Interviewer: The target is a bacterial ABM domain-containing protein: MILELARIDIKESTNAEFEAALEKAKGVISQAKGFQKISVKKCIEQANRYILLIEWDTLEDHTIGFRESELFKEWRALIGPFFLEPPLVQHYI

The starting nanobody, numbered sequentially along its chain, is: DVQLVESGGGLVQPGGSLRLSCAASESIDTDYRLAWYRQGPGEQRELVAVIVGESTTSYADSVKGRFTISRDNAKNMVYLLMSNLRPEDTAVYYCNRGRNSPWGQGTQVTVSS

A model of the two together, with the target as the first chain:
Amino acid sequence: MILELARIDIKESTNAEFEAALEKAKGVISQAKGFQKISVKKCIEQANRYILLIEWDTLEDHTIGFRESELFKEWRALIGPFFLEPPLVQHYI
Amino acid sequence: DVQLVESGGGLVQPGGSLRLSCAASESIDTDYRLAWYRQGPGEQRELVAVIVGESTTSYADSVKGRFTISRDNAKNMVYLLMSNLRPEDTAVYYCNRGRNSPWGQGTQVTVSS
Repeated sequence: MILELARIDIKESTNAEFEAALEKAKGVISQAKGFQKISVKKCIEQANRYILLIEWDTLEDHTIGFRESELFKEWRALIGPFFLEPPLVQHYI
Repeated sequence: DVQLVESGGGLVQPGGSLRLSCAASESIDTDYRLAWYRQGPGEQRELVAVIVGESTTSYADSVKGRFTISRDNAKNMVYLLMSNLRPEDTAVYYCNRGRNSPWGQGTQVTVSS
């Protein structure tokens, strides 16, 4: 099991739209081989900051399998327009 | 580990309906995905439907509009409602969380006139 932590800062005043798009995006990523779990947390101190906690079977399921898939293109199309800057992504054991 | 047991399969006529059940041995955090797969004779196992959270779902193109995945967290159950069944839907159906979870015995669905 590998934990992905993704910090996402979104464009100001787009929270409701982002959250709706993210719900759709959960349906996309949940089809990916090796995906197990996704939790979404909103930062209290910064209204435009979110943390995604995603569990994968292996690192390669995320970094190669998902990232190089057509599912990733759909994921990016849904939520990428909201990003203020590229997400900070780190993996934990 | 959570164990998943499939039931509800059977013999049905084309155009018929069945509801499959997946009983979990314990409560499953709704942030986890749960999925139905199927495997026809001589075929590879294929993803049919996925649910994550309370109601976020996705479906294989071959079953869209005919199958509905749902869950009842109070009963630790996941369902697959299959409507307008066709002979091509004949398969053993499995529910699973992911690749590190063991596969159950599955439940046979046979669609035949």

Every structure here, and every gain, loss or lack of change, is a computed estimate rather than a measurement.

The first candidate is V50Q+V52Y+T56K. The binder's Val50 and Val52 rest on target Ser30, Val52 and Thr56 touch target Lys26, and Thr56 hydrogen-bonds to target Glu23. What happens?

Designer: It is far less likely to bind, by the model, and has no reliable pose. Larger side chains may crowd this target helix, though no single mutation can be blamed.

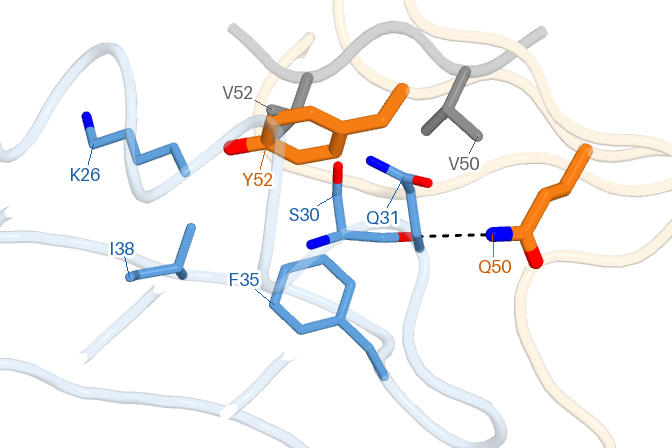
V52Y and V50Q are shown near target Lys26, Ser30 and Gln31, with old side chains gray, new ones orange and target residues blue. Here and below, any dashes link polar atoms that lie close in one sampled model; only those that persist from model to model count as bonds in the text.

Interviewer: What about D29L+N100I? The binder's Asp29 forms a salt bridge with target Lys37, while Asn100 grazes target Gln36 and Asp57.

Designer: The pair is predicted to be very harmful, leaving the binder's placement uncertain. Leucine cannot pair with lysine's charge, and isoleucine offers polar neighbours no side-chain hydrogen bond, so either could be costly.

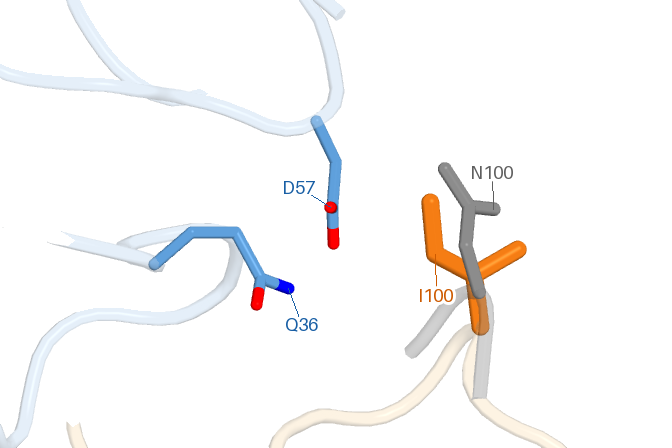
N100I is shown with target Gln36 and Asp57.

Interviewer: Next is S58T+R99E. The binder's Ser58 lies against target Gln31, and Arg99 only brushes target Asp57.

Designer: This candidate is predicted to bind much more tightly and becomes the parent sequence. Thr58 touches target Gly27 as well as Gln31, while Glu99 has no lasting contact. Threonine's extra methyl may fill the space that glycine leaves on the helix, but the two mutations' contributions cannot be separated.

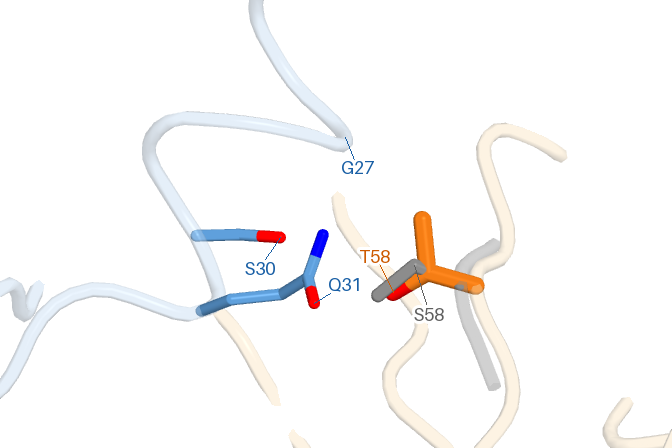
S58T is shown with target Gly27, Ser30 and Gln31.

Interviewer: How does Y32W+T58I fare? In this parent, the binder's Tyr32 lies against target Gln36 and Lys37 and hydrogen-bonds to Glu55. Its Thr58 covers target Gly27 and Gln31.

Designer: It underperforms in silico. Ile58 keeps both contacts, but Trp32 retains only target Lys37, and the binder's Val50 loses target Ser30. Removing the tyrosine hydroxyl, a good partner for a carboxylate, is one plausible cost.

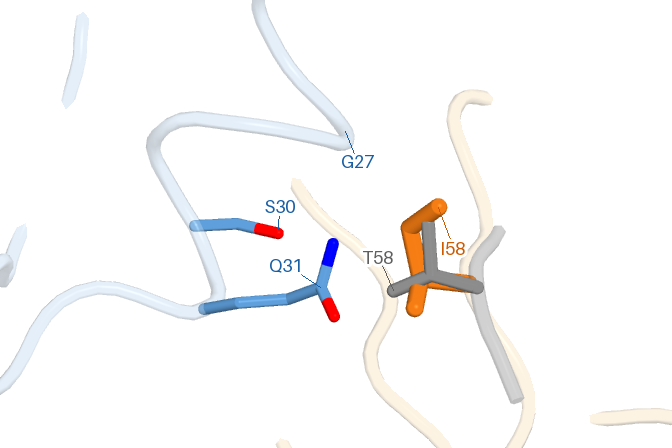
T58I is shown with target Gly27, Ser30 and Gln31.

Interviewer: Consider D31F+T56H. The binder's Asp31 runs along target Lys37, Ile38 and Ser39, hydrogen-bonding to Ser39 and, backbone to backbone, to Ile38. Its Thr56 meets target Glu23 and Lys26.

Designer: Binding is predicted to be much weaker, and no dependable complex emerges. Both mutations put rings in place of small polar groups, which may obstruct a close approach to the target's strand and helix.

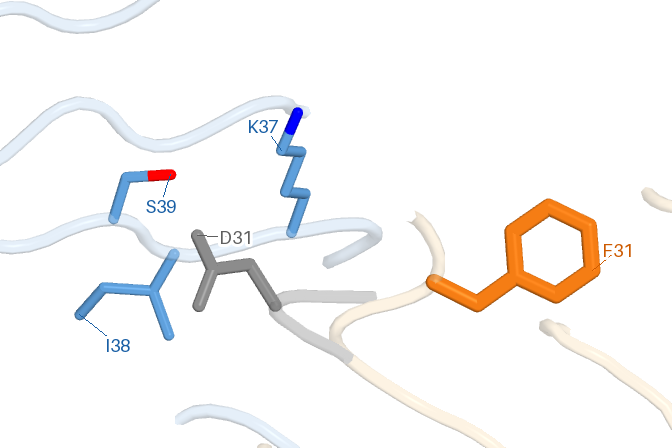
D31F, overlaid on the parent's pose, is shown with target Lys37, Ile38 and Ser39.

Interviewer: And Y32N+R33Y? The binder's Tyr32 reaches target Gln36, Lys37 and Glu55. Its Arg33 lies on target Ser30 and Phe35, hydrogen-bonds to the Ser30 backbone, and pairs its own backbone with that of Gln36.

Designer: The model makes this far less likely to bind and cannot place it convincingly. Asparagine is probably too short to reach target Glu55, and a rigid tyrosine may not follow arginine's path to the helix.

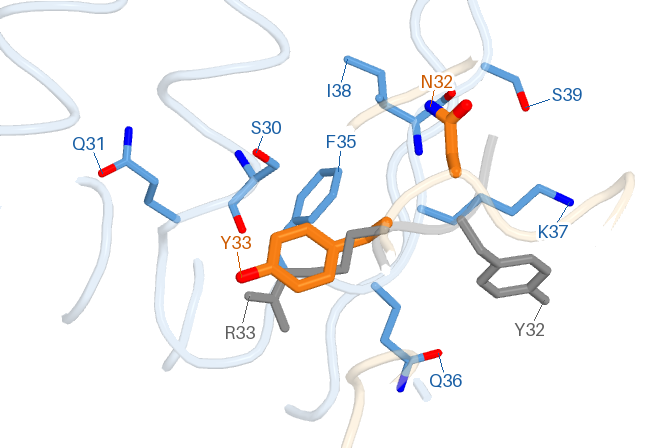
R33Y and Y32N, overlaid on the parent's pose, are shown with target Ser30, Phe35, Gln36 and Lys37.

Interviewer: Now D29R+T56S+N100R. The binder's Asp29 pairs with target Lys37, Thr56 contacts target Glu23 and Lys26, and Asn100 hydrogen-bonds to target Asp57 in this parent.

Designer: Together they are predicted to be very harmful. Arg100 gains salt bridges to target Asp57 and Asp61 but sits near target Lys33, and Arg29 faces the likewise positive Lys37. Ser56 bonds to target Glu23 but loses Lys26. The binder's Asp31 turns to a salt bridge with Lys37, giving up its packing on target Ile38 and Ser39, and Tyr32 leaves target Gln36. Repulsion and lost packing may outweigh the new charge pairs.

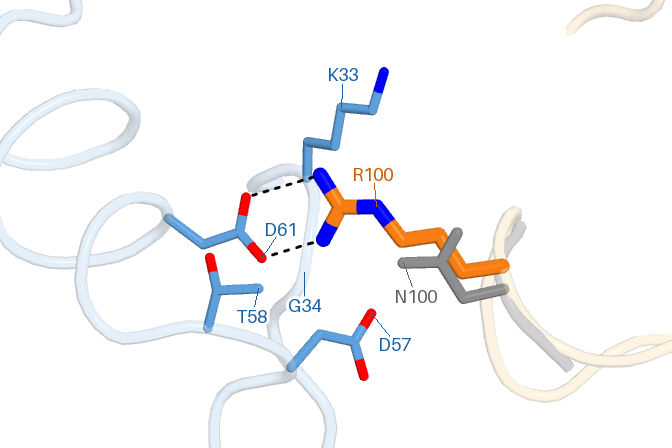
N100R is shown with target Lys33, Asp57 and Asp61.

Interviewer: What does Y32E+T58H do? The binder's Tyr32 contacts target Gln36, Lys37 and Glu55, and its Thr58 contacts target Gly27 and Gln31.

Designer: It underperforms badly in silico. His58 gains a hydrogen bond to target Gln31 but loses Gly27, and Glu32 keeps only target Lys37. Glutamate probably suits this spot poorly because it brings a negative charge where tyrosine bonds to an acidic partner.

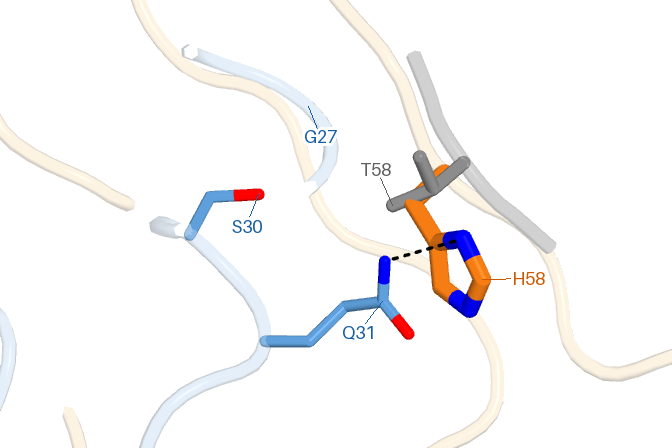
T58H is shown with target Gly27, Ser30 and Gln31.

Interviewer: Take D29L+Y32M. The binder's Asp29 and Tyr32 both meet target Lys37, and Tyr32 also reaches Gln36 and Glu55.

Designer: Much weaker binding is predicted. Leu29 hardly reaches target Lys37, and Met32 touches only that residue. The binder's Arg97 gains a hydrogen bond to target Gln36, but Asp31 stops packing on target Ile38 and Ser39. Hydrophobic side chains seem poor substitutes for the salt bridge and hydrogen bond lost here.

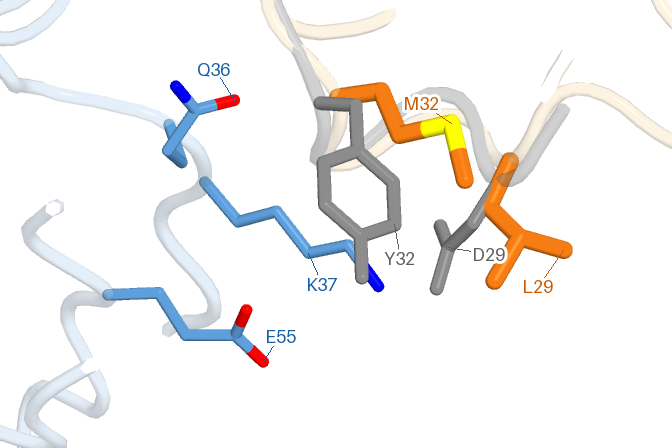
Y32M and D29L are shown with target Gln36, Lys37 and Glu55.

Interviewer: Then comes D31K+Y32H+T58Q. The binder's Asp31 and Tyr32 together span the target strand from Gln36 to Ser39, while Thr58 sits on target Gly27 and Gln31.

Designer: By the model, binding becomes far less likely, with no trustworthy pose to inspect. Lys31 would put positive charge beside target Lys37, a possible cause, although two other contact residues change with it.

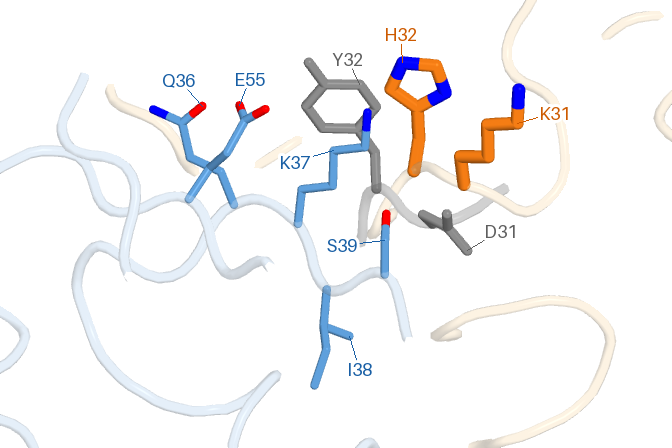
D31K and Y32H, overlaid on the parent's pose, are shown with target Lys37, Ser39 and Glu55.

Interviewer: How about R33G+V50F+N100V? The binder's Arg33 contacts target Ser30, Phe35 and Gln36, Val50 touches target Ser30, and Asn100 bonds to target Asp57.

Designer: This set is predicted to do great harm, and the binder finds no settled position. Glycine removes a packing side chain and may loosen the loop, phenylalanine may crowd the helix, and valine's side chain cannot hydrogen-bond.

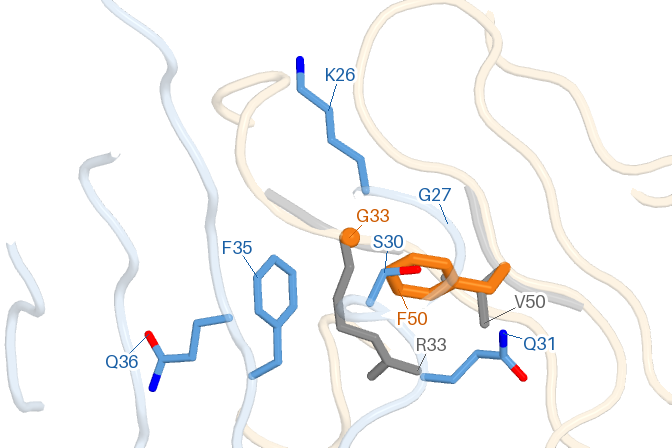
R33G and V50F, overlaid on the parent's pose, are shown with target Ser30, Phe35 and Gln36.

Interviewer: What of D31N+N100Y? The binder's Asp31 contacts target Lys37, Ile38 and Ser39, and its Asn100 hydrogen-bonds to target Asp57.

Designer: The candidate is predicted to bind much more weakly. Asn31 preserves all of aspartate's contacts, while Tyr100 touches target Asp57 without the hydrogen bond. That lost bond, or the missing negative charge near target Lys37, may matter, but the contacts hardly explain so large a drop.

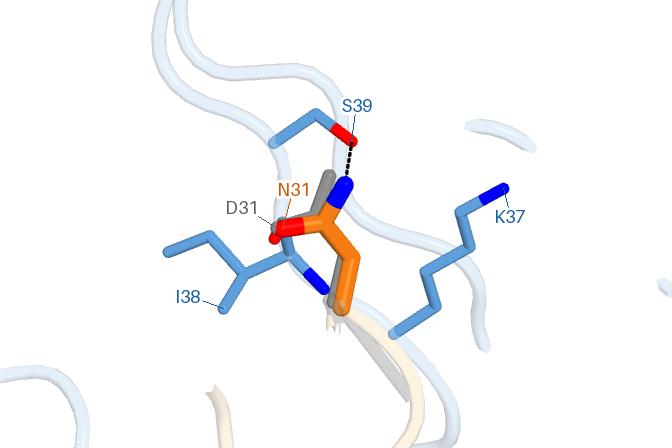
D31N is shown with target Lys37, Ile38 and Ser39.

Interviewer: Next, D31L+Y32V+V50M. The binder's Asp31 and Tyr32 hydrogen-bond to target Ser39 and Glu55 respectively, and Val50 touches target Ser30.

Designer: It strongly underperforms in silico and yields no credible arrangement. Neither leucine nor valine can make those side-chain hydrogen bonds, which may leave polar target groups without partners. Methionine's share is unclear.

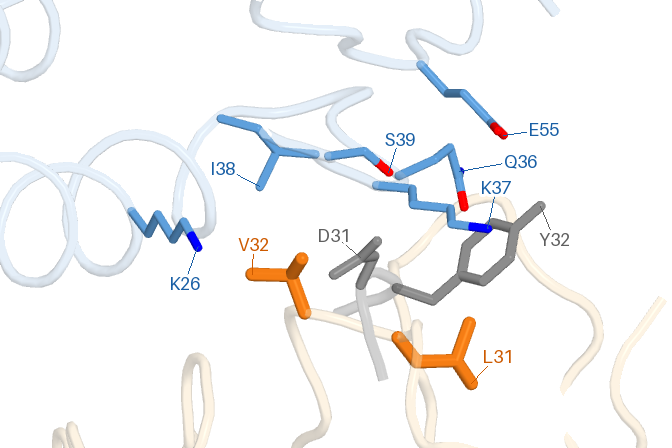
D31L and Y32V are shown with target Lys37, Ser39 and Glu55.

Interviewer: And T30I+R33K+G98N? The binder's Thr30 and Gly98 make no lasting target contact, while Arg33 engages target Ser30, Phe35 and Gln36.

Designer: These are predicted to be helpful, and join S58T+R99E in the parent sequence. Lys33 keeps all of arginine's contacts, Asn98 adds a hydrogen bond to target Asp57, and Ile30 still has no steady partner. An amide donating to a carboxylate is a plausible source of the gain, though no mutation is isolated.

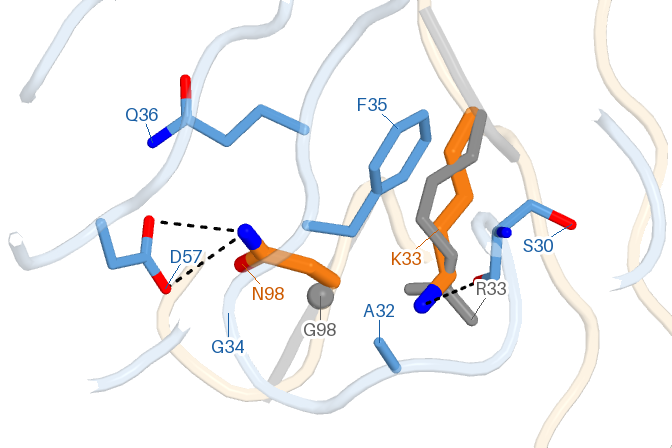
R33K and G98N are shown with target Ser30, Phe35, Gln36 and Asp57.

Interviewer: What happens with Y32D+N100F? The binder's Tyr32 hydrogen-bonds to target Glu55, and its Asn100 to target Asp57.

Designer: The model rates it far less likely to bind and leaves its pose unresolved. Both mutations remove a donor to an acidic target residue, and aspartate may also be repelled by Glu55.

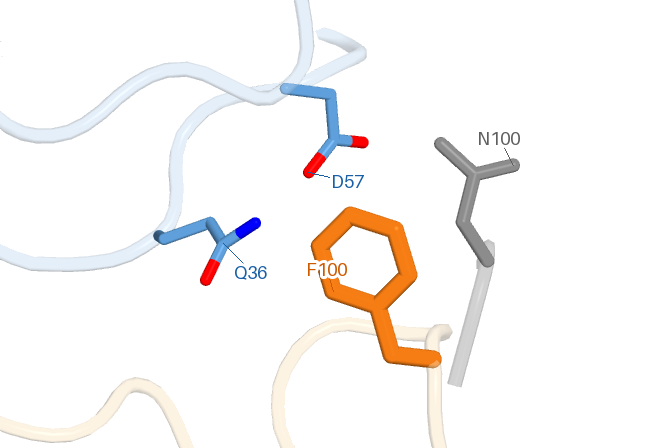
N100F is shown with target Gln36 and Asp57.

Interviewer: Consider D31N+Y32E+N98V. The binder's Asp31 and Tyr32 line the target strand from Gln36 to Ser39, Tyr32 bonds to target Glu55, and Asn98 to target Asp57.

Designer: Predicted binding weakens sharply. Asn31 keeps its hydrogen bonds but packs less, Glu32 only skims target Gln36 and Lys37, and Val98 rests on target Gly34 and Gln36. The binder's Asp29 gains packing on target Lys37, while Val52 loses target Ser30. The new packing apparently cannot replace the bonds to Glu55 and Asp57.

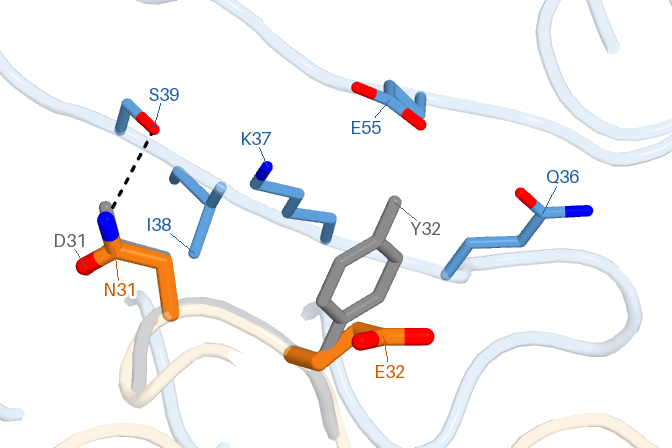
D31N and Y32E are shown with target Gln36, Lys37, Ser39 and Glu55.

Interviewer: How does D31E+Y32R+N98L compare? The binder's Asp31 lies along target Lys37 to Ser39, Tyr32 contacts target Gln36, Lys37 and Glu55, and Asn98 bonds to target Asp57.

Designer: It underperforms by a wide margin in silico. Arg32 forms a salt bridge with target Glu55 and a hydrogen bond with Gln36, but sits close to the positive Lys37. Glu31 keeps its hydrogen bonds yet stops packing on target Ile38, and Leu98 trades the Asp57 bond for contact with target Gln36. Those costs may exceed the salt bridge's value.

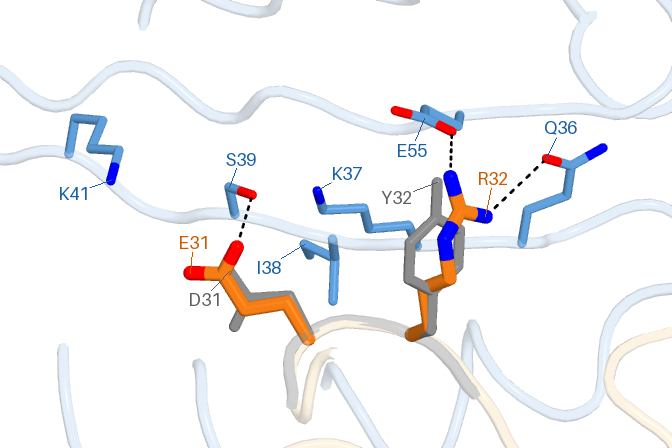
D31E and Y32R are shown with target Lys37, Ile38, Ser39 and Glu55.

Interviewer: Which design comes out best?

Designer: The one carrying T30I+R33K+S58T+G98N+R99E, which is predicted to bind much more tightly than the start, with moderate confidence in its interface: DVQLVESGGGLVQPGGSLRLSCAASESIDIDYKLAWYRQGPGEQRELVAVIVGESTTTYADSVKGRFTISRDNAKNMVYLLMSNLRPEDTAVYYCNRNENSPWGQGTQVTVSS

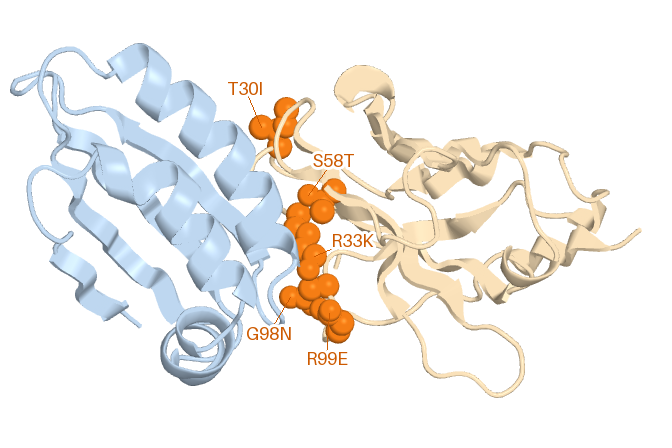
The whole final complex is shown with the target pale blue, the binder pale orange and side chains that differ from the start as orange spheres.

Interviewer: What does this target want from a binder?

Designer: The predictions favor a polar CDR1 along the target's strand: Asp29 for target Lys37, Asp31 for Ile38 and Ser39, and Tyr32 for Glu55. Binder position 33 suits a long, flexible lysine or arginine reaching target Ser30 and Phe35.

Against the helix, they favor compact CDR2 residues: Val52 on target Lys26 and Ser30, Thr56 bonding to Glu23, and Thr58, which in the final model touches Gln31 and bonds to the Gly27 backbone. In CDR3, they favor neutral donors, Asn98 and Asn100, for target Asp57.

They disfavor bulk against the helix, positive charge near target Lys37, acids at binder position 32, and hydrophobic replacements for the polar contacts. Since every candidate changes several residues, these preferences are inferred from combinations.